# Fitting a helical minibinder to TsaE

How can a small helical protein grip a surface made largely of loops, where greasy side chains lie among charges and exposed backbone? Covering the greasy groups is favorable, but any polar group buried alongside them gives up water and needs a new partner. That is the problem posed by this site on TsaE, a tRNA threonylcarbamoyladenosine biosynthesis protein from Robiginitalea biformata.

Target sequence: MKSLDYSLSQIGEAARFILDNAHSKIVCFKGDLGAGKTTLIKEICTILEIEGQVQSPTFGIANEYTLMDSGESIFHLDCYRINCSEEALDFGIEEYLNNGKYVFIEWPDIVDSLLPEMRTEIVILLLNHESRRLTLKNFNT

Starting binder, 91 residues: NLLLERFREQSPEAREEILSLIERVRELQERILDGDPEAKEEFLEVEQELREVYRSHYHEAKAVLKYGSPEEREVARELYEFLKREHEAVS

Backbone model:
Amino acid sequence: MKSLDYSLSQIGEAARFILDNAHSKIVCFKGDLGAGKTTLIKEICTILEIEGQVQSPTFGIANEYTLMDSGESIFHLDCYRINCSEEALDFGIEEYLNNGKYVFIEWPDIVDSLLPEMRTEIVILLLNHESRRLTLKNFNT
Amino acid sequence: NLLLERFREQSPEAREEILSLIERVRELQERILDGDPEAKEEFLEVEQELREVYRSHYHEAKAVLKYGSPEEREVARELYEFLKREHEAVS
């Protein structure tokens, strides 16, 4: 388990820290509302040099982006609005998880039973108005 | 149909309710940072209420976007974009 304290101005360092230390491309983000999960994921996507977004029939639950260099997809799943794990099966979460591509998952608890044992978990704790602590744990690696 | 009629009546109130809950969540986060021992329990209750409200209106807007009249779809799109924007702002 590794940790990093960071400010919003250092969000690029936090994003690189995750990419350098994650042992899985399945990366789950936990933290209270307002912890900065989406902002951190967007910074990771910027470092990975995403080129554009593909439209998704999931109404914003699952977002697909294309990497500039390779044309490969990466996925950002936000489970905030789903009611149960069956709903995740309905939008095809298993295809995202079994693709070998990056999958960044916000609010993963409701789909925990569907997640592979080999994954990386990020917990973000708000320390004050401008700083956070992330903790990174690699599972079954 | 009843889902569409209910959605139209609730849309302005939904935005106001969501903004009020977001403000309450932020206020409670300030109190947590200031060391108030009671704020965390209330924050969790209000956050859960906000999540339930988001889920309800998200699912209603989704249905209207697929099956509603052009006028109803316009209202639903505005609510959907509001929900998306406000969730991103607090995430």

All structures and binding effects here are computed, not measured. Each round alters the template, meaning the best design so far. Changes always refer to the binder, and target residues are marked as such.

## The central helix and its flanks

Problem 1. Rate Q29->M + R51->L + E88->L for predicted binding: helps, hurts, or neutral?

Solution. Hurts badly, with no reliable pose. In the template, Q29 in helix 1 hydrogen-bonds to the backbone of target L33, and R51 in helix 2 to that of target C79 and Y80. E88 has no steady partner. Methionine and leucine cannot make those side-chain bonds, a plausible cause, though no change is isolated.

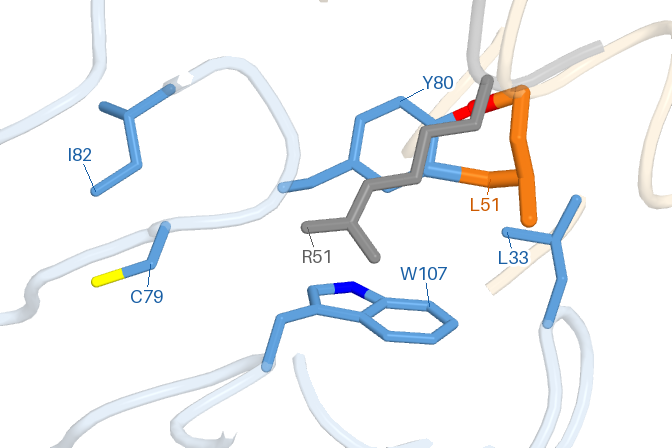
R51->L near target C79, Y80 and W107, with the old side chain gray, the new one orange and target residues blue. Only one of the repeated predictions is pictured each time, with dashes for its possible hydrogen bonds; the description keeps to bonds found in a majority of the models.

Problem 2. Pick the right word for the predicted binding of Q29->L + E47->Q + K62->R: stronger or weaker?

Solution. Stronger, and this becomes the template. E47 in helix 2 holds its negative charge near target D32, whereas neutral Q47 hydrogen-bonds to it and keeps the bond to target L33's backbone. L29 trades a hydrogen bond for contact with target L126. Position 62 moves from target F59 to a salt bridge with target E87. Relieving repulsion probably helps, but the three changes share the credit.

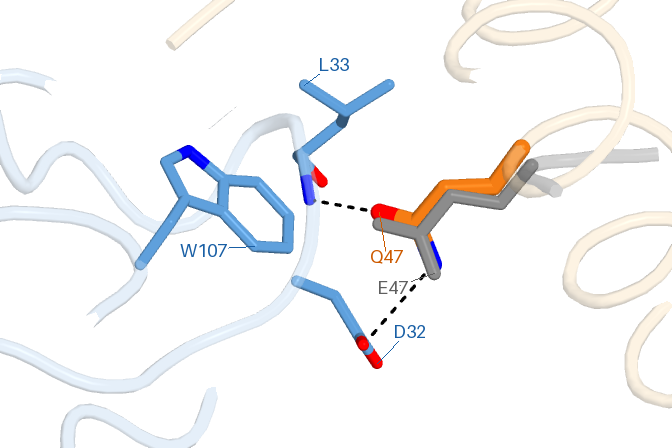
E47->Q beside target D32, L33 and W107.

Problem 3. Does Y54->L + H59->K + V90->W cost us any predicted binding?

Solution. Yes, a great deal, and the binder finds no dependable placement. In helix 2, Y54 lies against target Y80 and R81, while H59 hydrogen-bonds to target R81, N83 and E87. V90 in helix 3 pairs its backbone with target G34. Losing the rings or adding a bulky tryptophan could each disturb the fit.

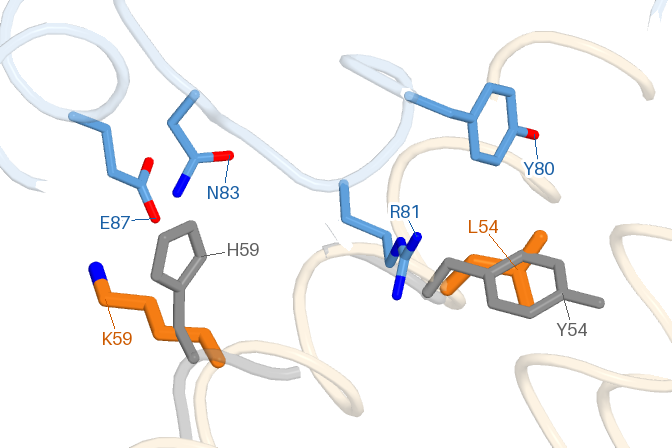
Y54->L + H59->K with target Y80, R81, N83 and E87.

Problem 4. Rate R55->Q + Y80->H + E81->R in the prediction: helps, hurts, or neutral?

Solution. Hurts severely, leaving the pose uncertain. R55 in helix 2 rests on target R81 and N83 and bonds to the backbone of target I82. The binder's Y80 in helix 3 covers target F59 and bonds to the backbone of target F59 and G60; E81 has no steady contact. Shorter side chains at 55 and 80 may weaken both patches at once.

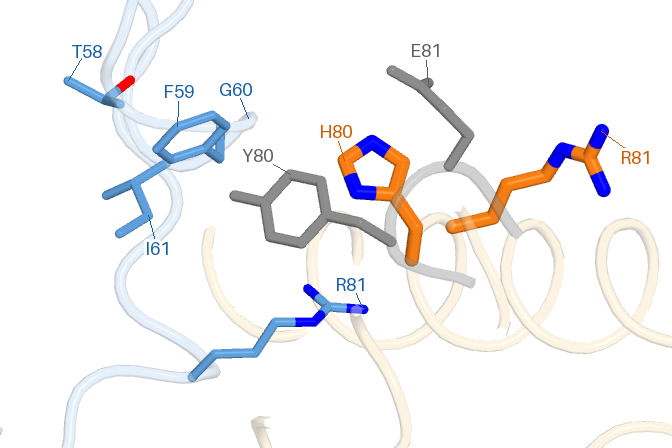
Y80->H + E81->R, laid onto the earlier design's pose, near target F59, G60 and R81.

Problem 5. Is binding predicted to be stronger or weaker with E30->D + Q47->E + L65->M?

Solution. Weaker. D30 keeps the hydrogen bond to target H129, and M65 still touches target F59. E47, however, replaces a hydrogen bond to target D32 with like charges side by side, and the binder's H59 loses its bond to target E87. Together with round 2, this suggests that an acid suits position 47 poorly.

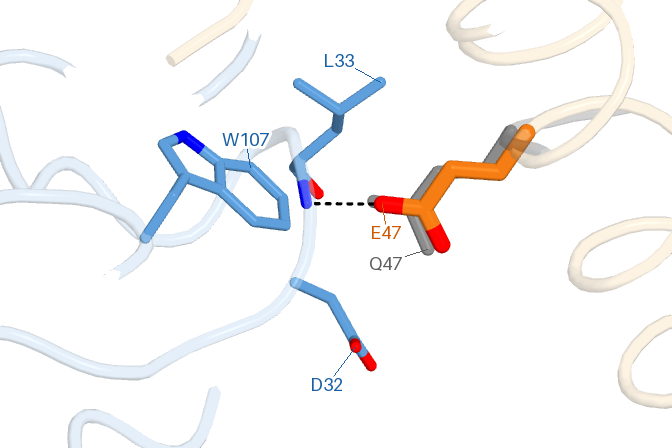
Q47->E beside target D32, L33 and W107.

## The binder's tail and the loop around target R81

Problem 6. Does S91->D cost us anything in modelled binding?

Solution. Yes, the loss is large, and no trustworthy pose emerges. S91, the binder's last residue, pairs its backbone with target G36 and K37. Aspartate has the same backbone atoms, so its extra bulk or charge presumably fits this loop badly.

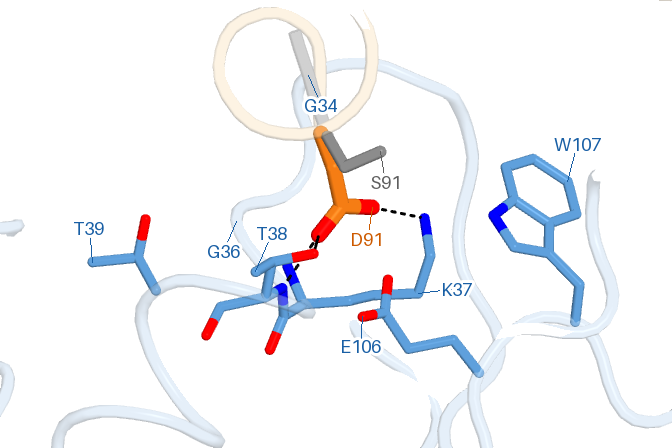
S91->D near target G36, K37, T38 and E106.

Problem 7. Rate V25->I + H59->R for expected binding: helps, hurts, or neutral?

Solution. Helps, and both changes enter the template. I25 in helix 1 touches target L33, as valine does. R59 keeps only histidine's bond to target N83. Nearby, R55 gains a backbone hydrogen bond to target N83, Y58 meets target I82, and F43 reaches target L33. Other contacts fade, including L29's with target L126 and the binder Y80's bonds to target F59 and G60. The gain may reflect a resettling of the whole interface.

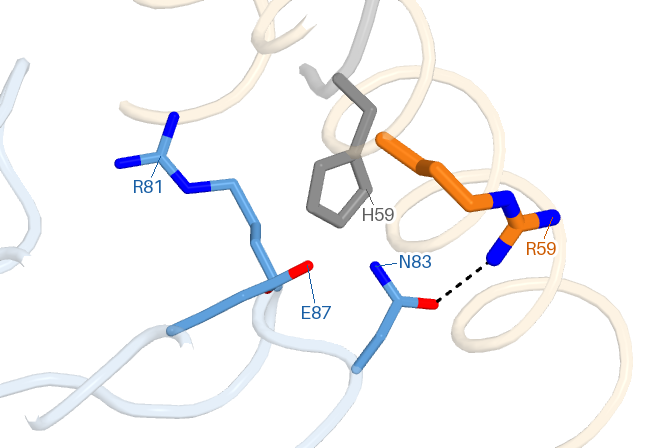
H59->R with target R81, N83 and E87.

Problem 8. Pick the word for the Y54->L variant's predicted binding: stronger or weaker?

Solution. Much weaker. Leucine still touches target Y80 but no longer meets target R81, and neighboring R55 and Y58 lose contacts with target N83 and I82, respectively. A flat ring can probably span the target's tyrosine and arginine as a short, branched side chain cannot. This change alone could account for round 3.

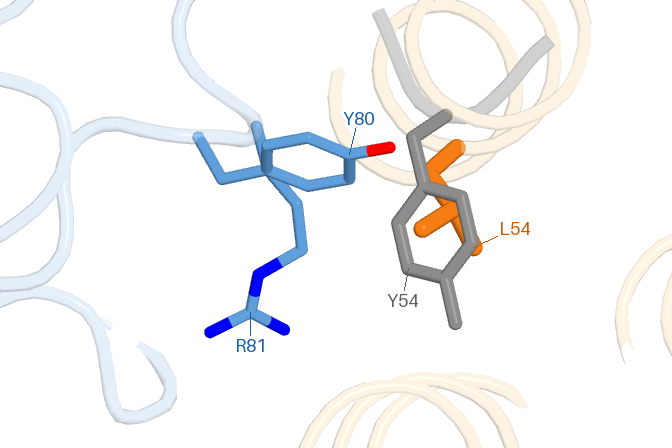
Y54->L against target Y80 and R81.

Problem 9. Does R55->Y carry a cost in computed binding?

Solution. No cost; binding holds about level, and the template keeps arginine. Tyrosine gives up arginine's hydrogen bonds to target I82 and N83, but lies along target R81, I82 and N83 and bonds to target E87. The exchange appears even, so positive charge here is not essential in this template.

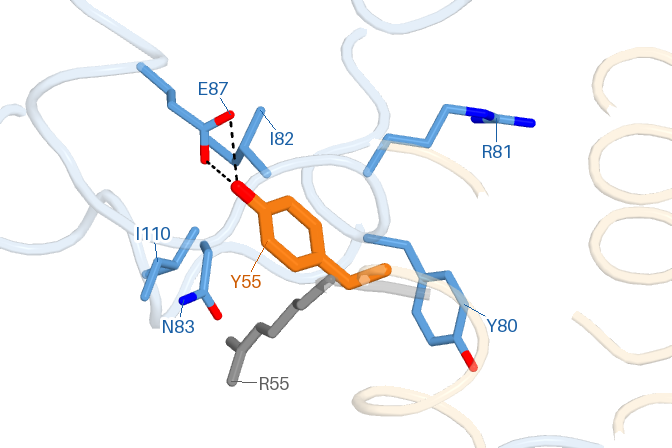
R55->Y among target R81, I82, N83 and E87.

Problem 10. Rate L29->V + R59->I for predicted binding: helps, hurts, or neutral?

Solution. Hurts. Position 29 only grazes the target with either side chain. I59 loses arginine's hydrogen bond to target N83 and finds no replacement, while R55 loses contacts with target R81 and I82. The polar loss is a likely contributor, though both new residues also branch close to the backbone, which helices tend to disfavor.

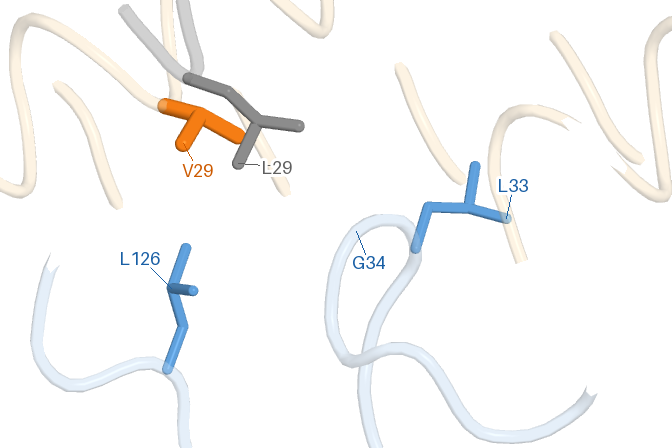
L29->V near target L33, G34 and L126.

## Target F59 and the edges of the interface

Problem 11. Which word fits the modelled binding of Y80->M: stronger or weaker?

Solution. Much stronger, and M80 joins the template. Methionine keeps the contact with target F59 while giving up a backbone hydrogen bond with target R81. The binder's E81 and K84 now also close around target F59. A flexible, nonpolar side chain probably lets helix 3 cradle that ring better than a rigid one does, outweighing lost contacts such as S91's with target G36.

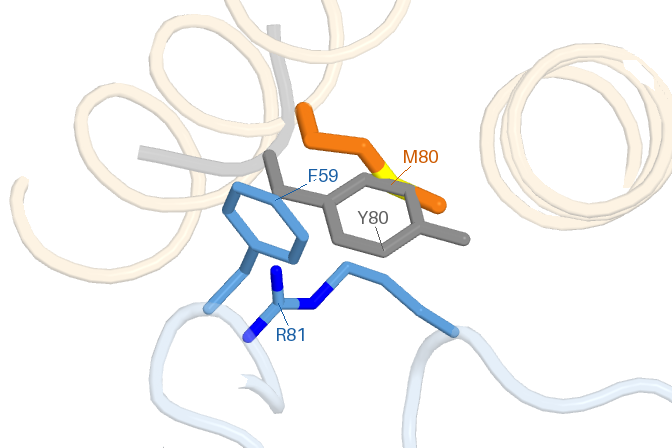
Y80->M beside target F59 and R81.

Problem 12. Does L33->I + D34->E + L50->Q cost us predicted binding?

Solution. Yes, heavily. In helix 1, I33 keeps leucine's contacts with target L126, N128 and H129, and E34 loses only a faint touch on target H129. Q50 in helix 2 even gains a hydrogen bond to target Y80. These contacts do not explain the drop; placing a polar amide in a greasy spot is one possibility.

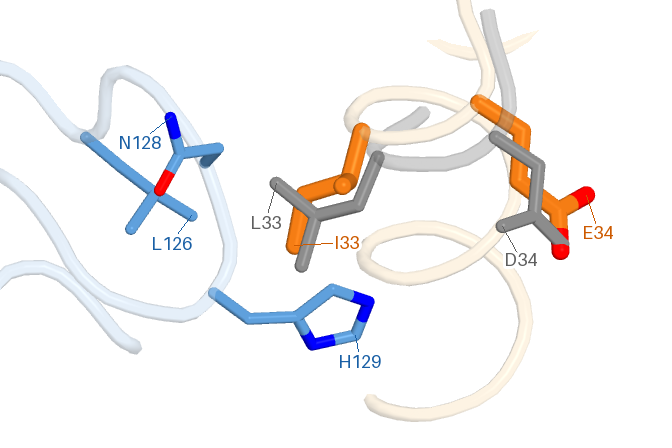
L33->I + D34->E near target L126, N128 and H129.

Problem 13. Rate L50->F for computed binding: helps, hurts, or neutral?

Solution. Hurts greatly. Leucine just brushes target L33 and Y80, and phenylalanine presses on both. Meanwhile R51 loses target W107, R55 its backbone bond to target N83, and Y58 target I82. The ring may wedge helix 2 out of position, so more contact at one residue need not improve the whole.

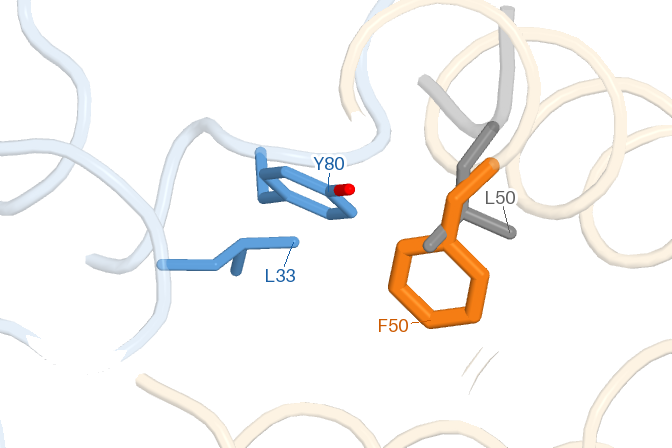
L50->F with target L33 and Y80.

## Helix 2 and its neighbors

Problem 14. Pick the word for the expected binding of E30->V + D34->Q + R55->H: stronger or weaker?

Solution. Far weaker. Positions 30 and 34 lose only glancing contact with target H129. In the current template, R55 also forms a salt bridge with target D109. Histidine bonds to target E87 instead, losing that bridge and the contact with target R81, and R51 leaves target W107. Position 55 is a reasonable suspect, but is not tested alone.

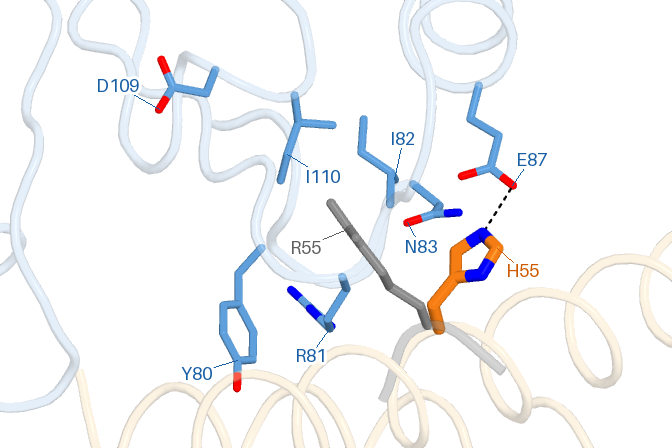
R55->H among target R81, I82, N83, E87 and D109.

Problem 15. Is there a predicted binding cost to R55->F + R77->W?

Solution. Yes, a large one. W77 in helix 3 touches target F59, as arginine does. F55 lies along target R81, I82 and N83, but its side chain can neither hydrogen-bond nor pair with target D109. Tyrosine's tolerance in round 9 hints that a far-reaching polar tip matters, although the template differs and W77 may contribute.

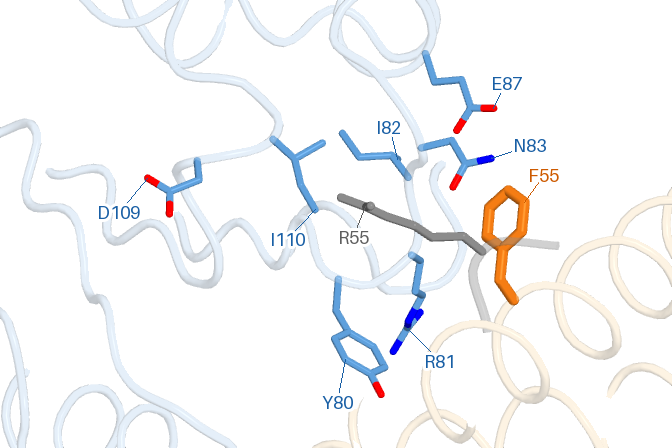
R55->F near target R81, I82, N83 and D109.

Problem 16. Rate F43->Y + Y54->W + V90->H in the prediction: helps, hurts, or neutral?

Solution. Hurts sharply, with no convincing pose. In the template, F43 rests on target D32, Y54 on target Y80 and R81, and V90 pairs with the backbone of target G34. Every replacement is larger, so crowding is plausible, but its source cannot be singled out.

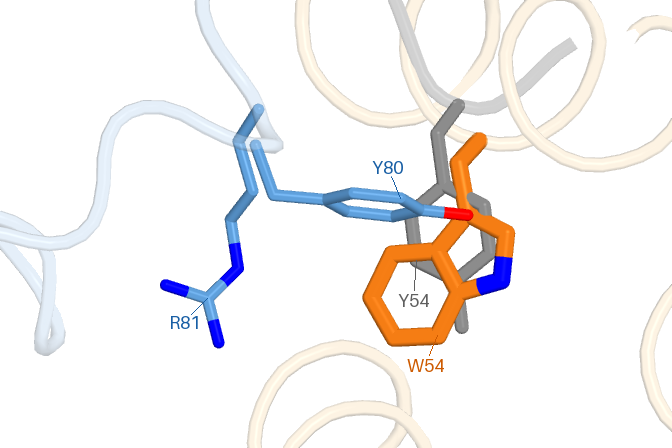
Y54->W beside target Y80 and R81.

Problem 17. Is the L44->N variant's predicted binding stronger or weaker?

Solution. Neither; about equal, and the template is unchanged. L44 in helix 2 only skims target D32, and asparagine makes no lasting contact. There seems to be little interaction here to lose.

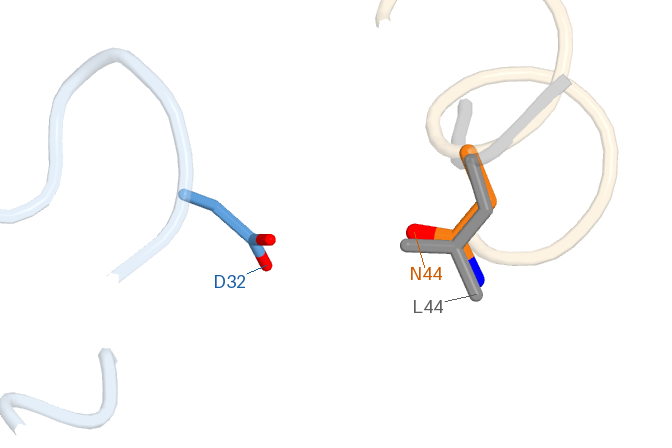
L44->N near target D32.

Problem 18. Does K66->A cost us anything in modelled binding?

Solution. No cost; binding holds, though the change is not adopted. K66 in helix 2 scarcely reaches target D90, and alanine loses that touch. Opposite charges probably add little when they meet so loosely.

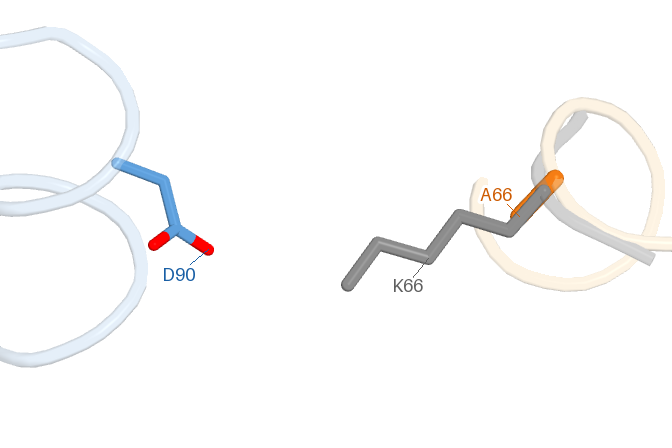
K66->A near target D90.

Problem 19. Rate F43->Y + R55->V for predicted binding: helps, hurts, or neutral?

Solution. Hurts badly. Y43 gains a hydrogen bond to the backbone of target L33, while Q47 loses its own bonds to that backbone and to target D32, suggesting competition. V55 still touches target R81 and N83 but loses the hydrogen bonds and the bridge to target D109. Either disruption could be responsible.

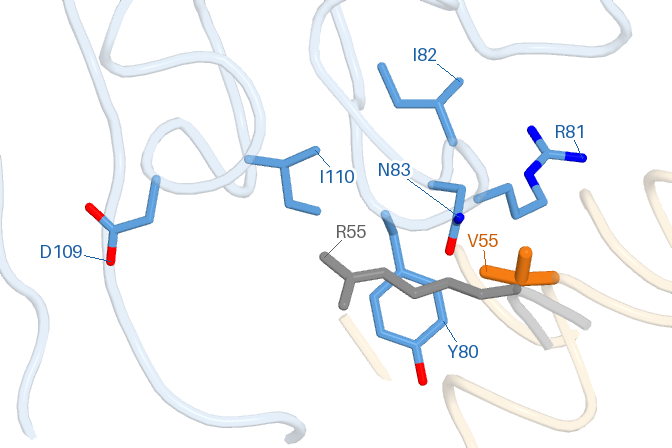
R55->V near target R81, I82, N83 and D109.

## What TsaE asks of a binder

The best design is the template from round 11, carrying V25->I + Q29->L + E47->Q + H59->R + K62->R + Y80->M. It has a confidently modelled interface and is predicted to bind far better than the start.

Final binder: NLLLERFREQSPEAREEILSLIERIRELLERILDGDPEAKEEFLEVQQELREVYRSHYREARAVLKYGSPEEREVARELMEFLKREHEAVS

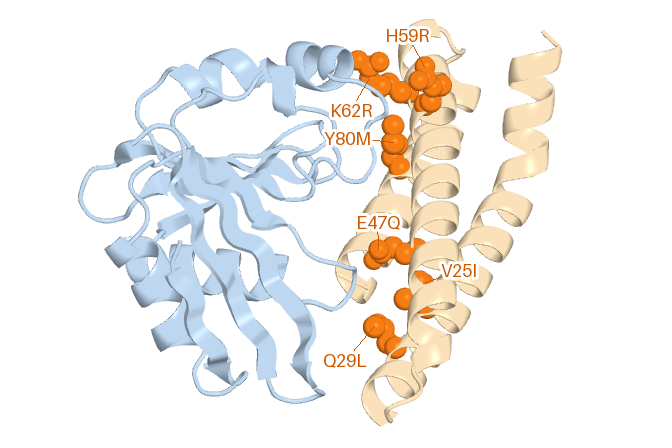
The final complex, with the target pale blue, the binder pale orange and side chains that differ from the start as orange spheres.

The predictions favor an interface carried by helix 2. Binder position 47 suits a neutral amide beside target D32, and 54 a tyrosine across target Y80 and R81. Arginines at 51 and 55 reach both the target's loop backbone and its D109, though tyrosine at 55 holds level in an earlier template. R59 meets target N83, and R62 pairs with target E87 and D90. Apart from Y54, these preferences rest mostly on contacts and grouped changes.

On the flanks, the clearest predicted gain is flexible methionine at 80, which surrounds target F59 together with L65, R77, E81 and K84. The binder's L33 covers target L126, N128 and H129, and K40 pairs with target D32, although neither is tested alone. Positions 44 and 66 appear forgiving.

The predictions argue against phenylalanine at 50, leucine at 54 and aspartate at 91. More tentatively, they favor avoiding an acid at 47, bulky rings at 90, tyrosine at 43, and short or purely nonpolar side chains at 51, 55 and 59.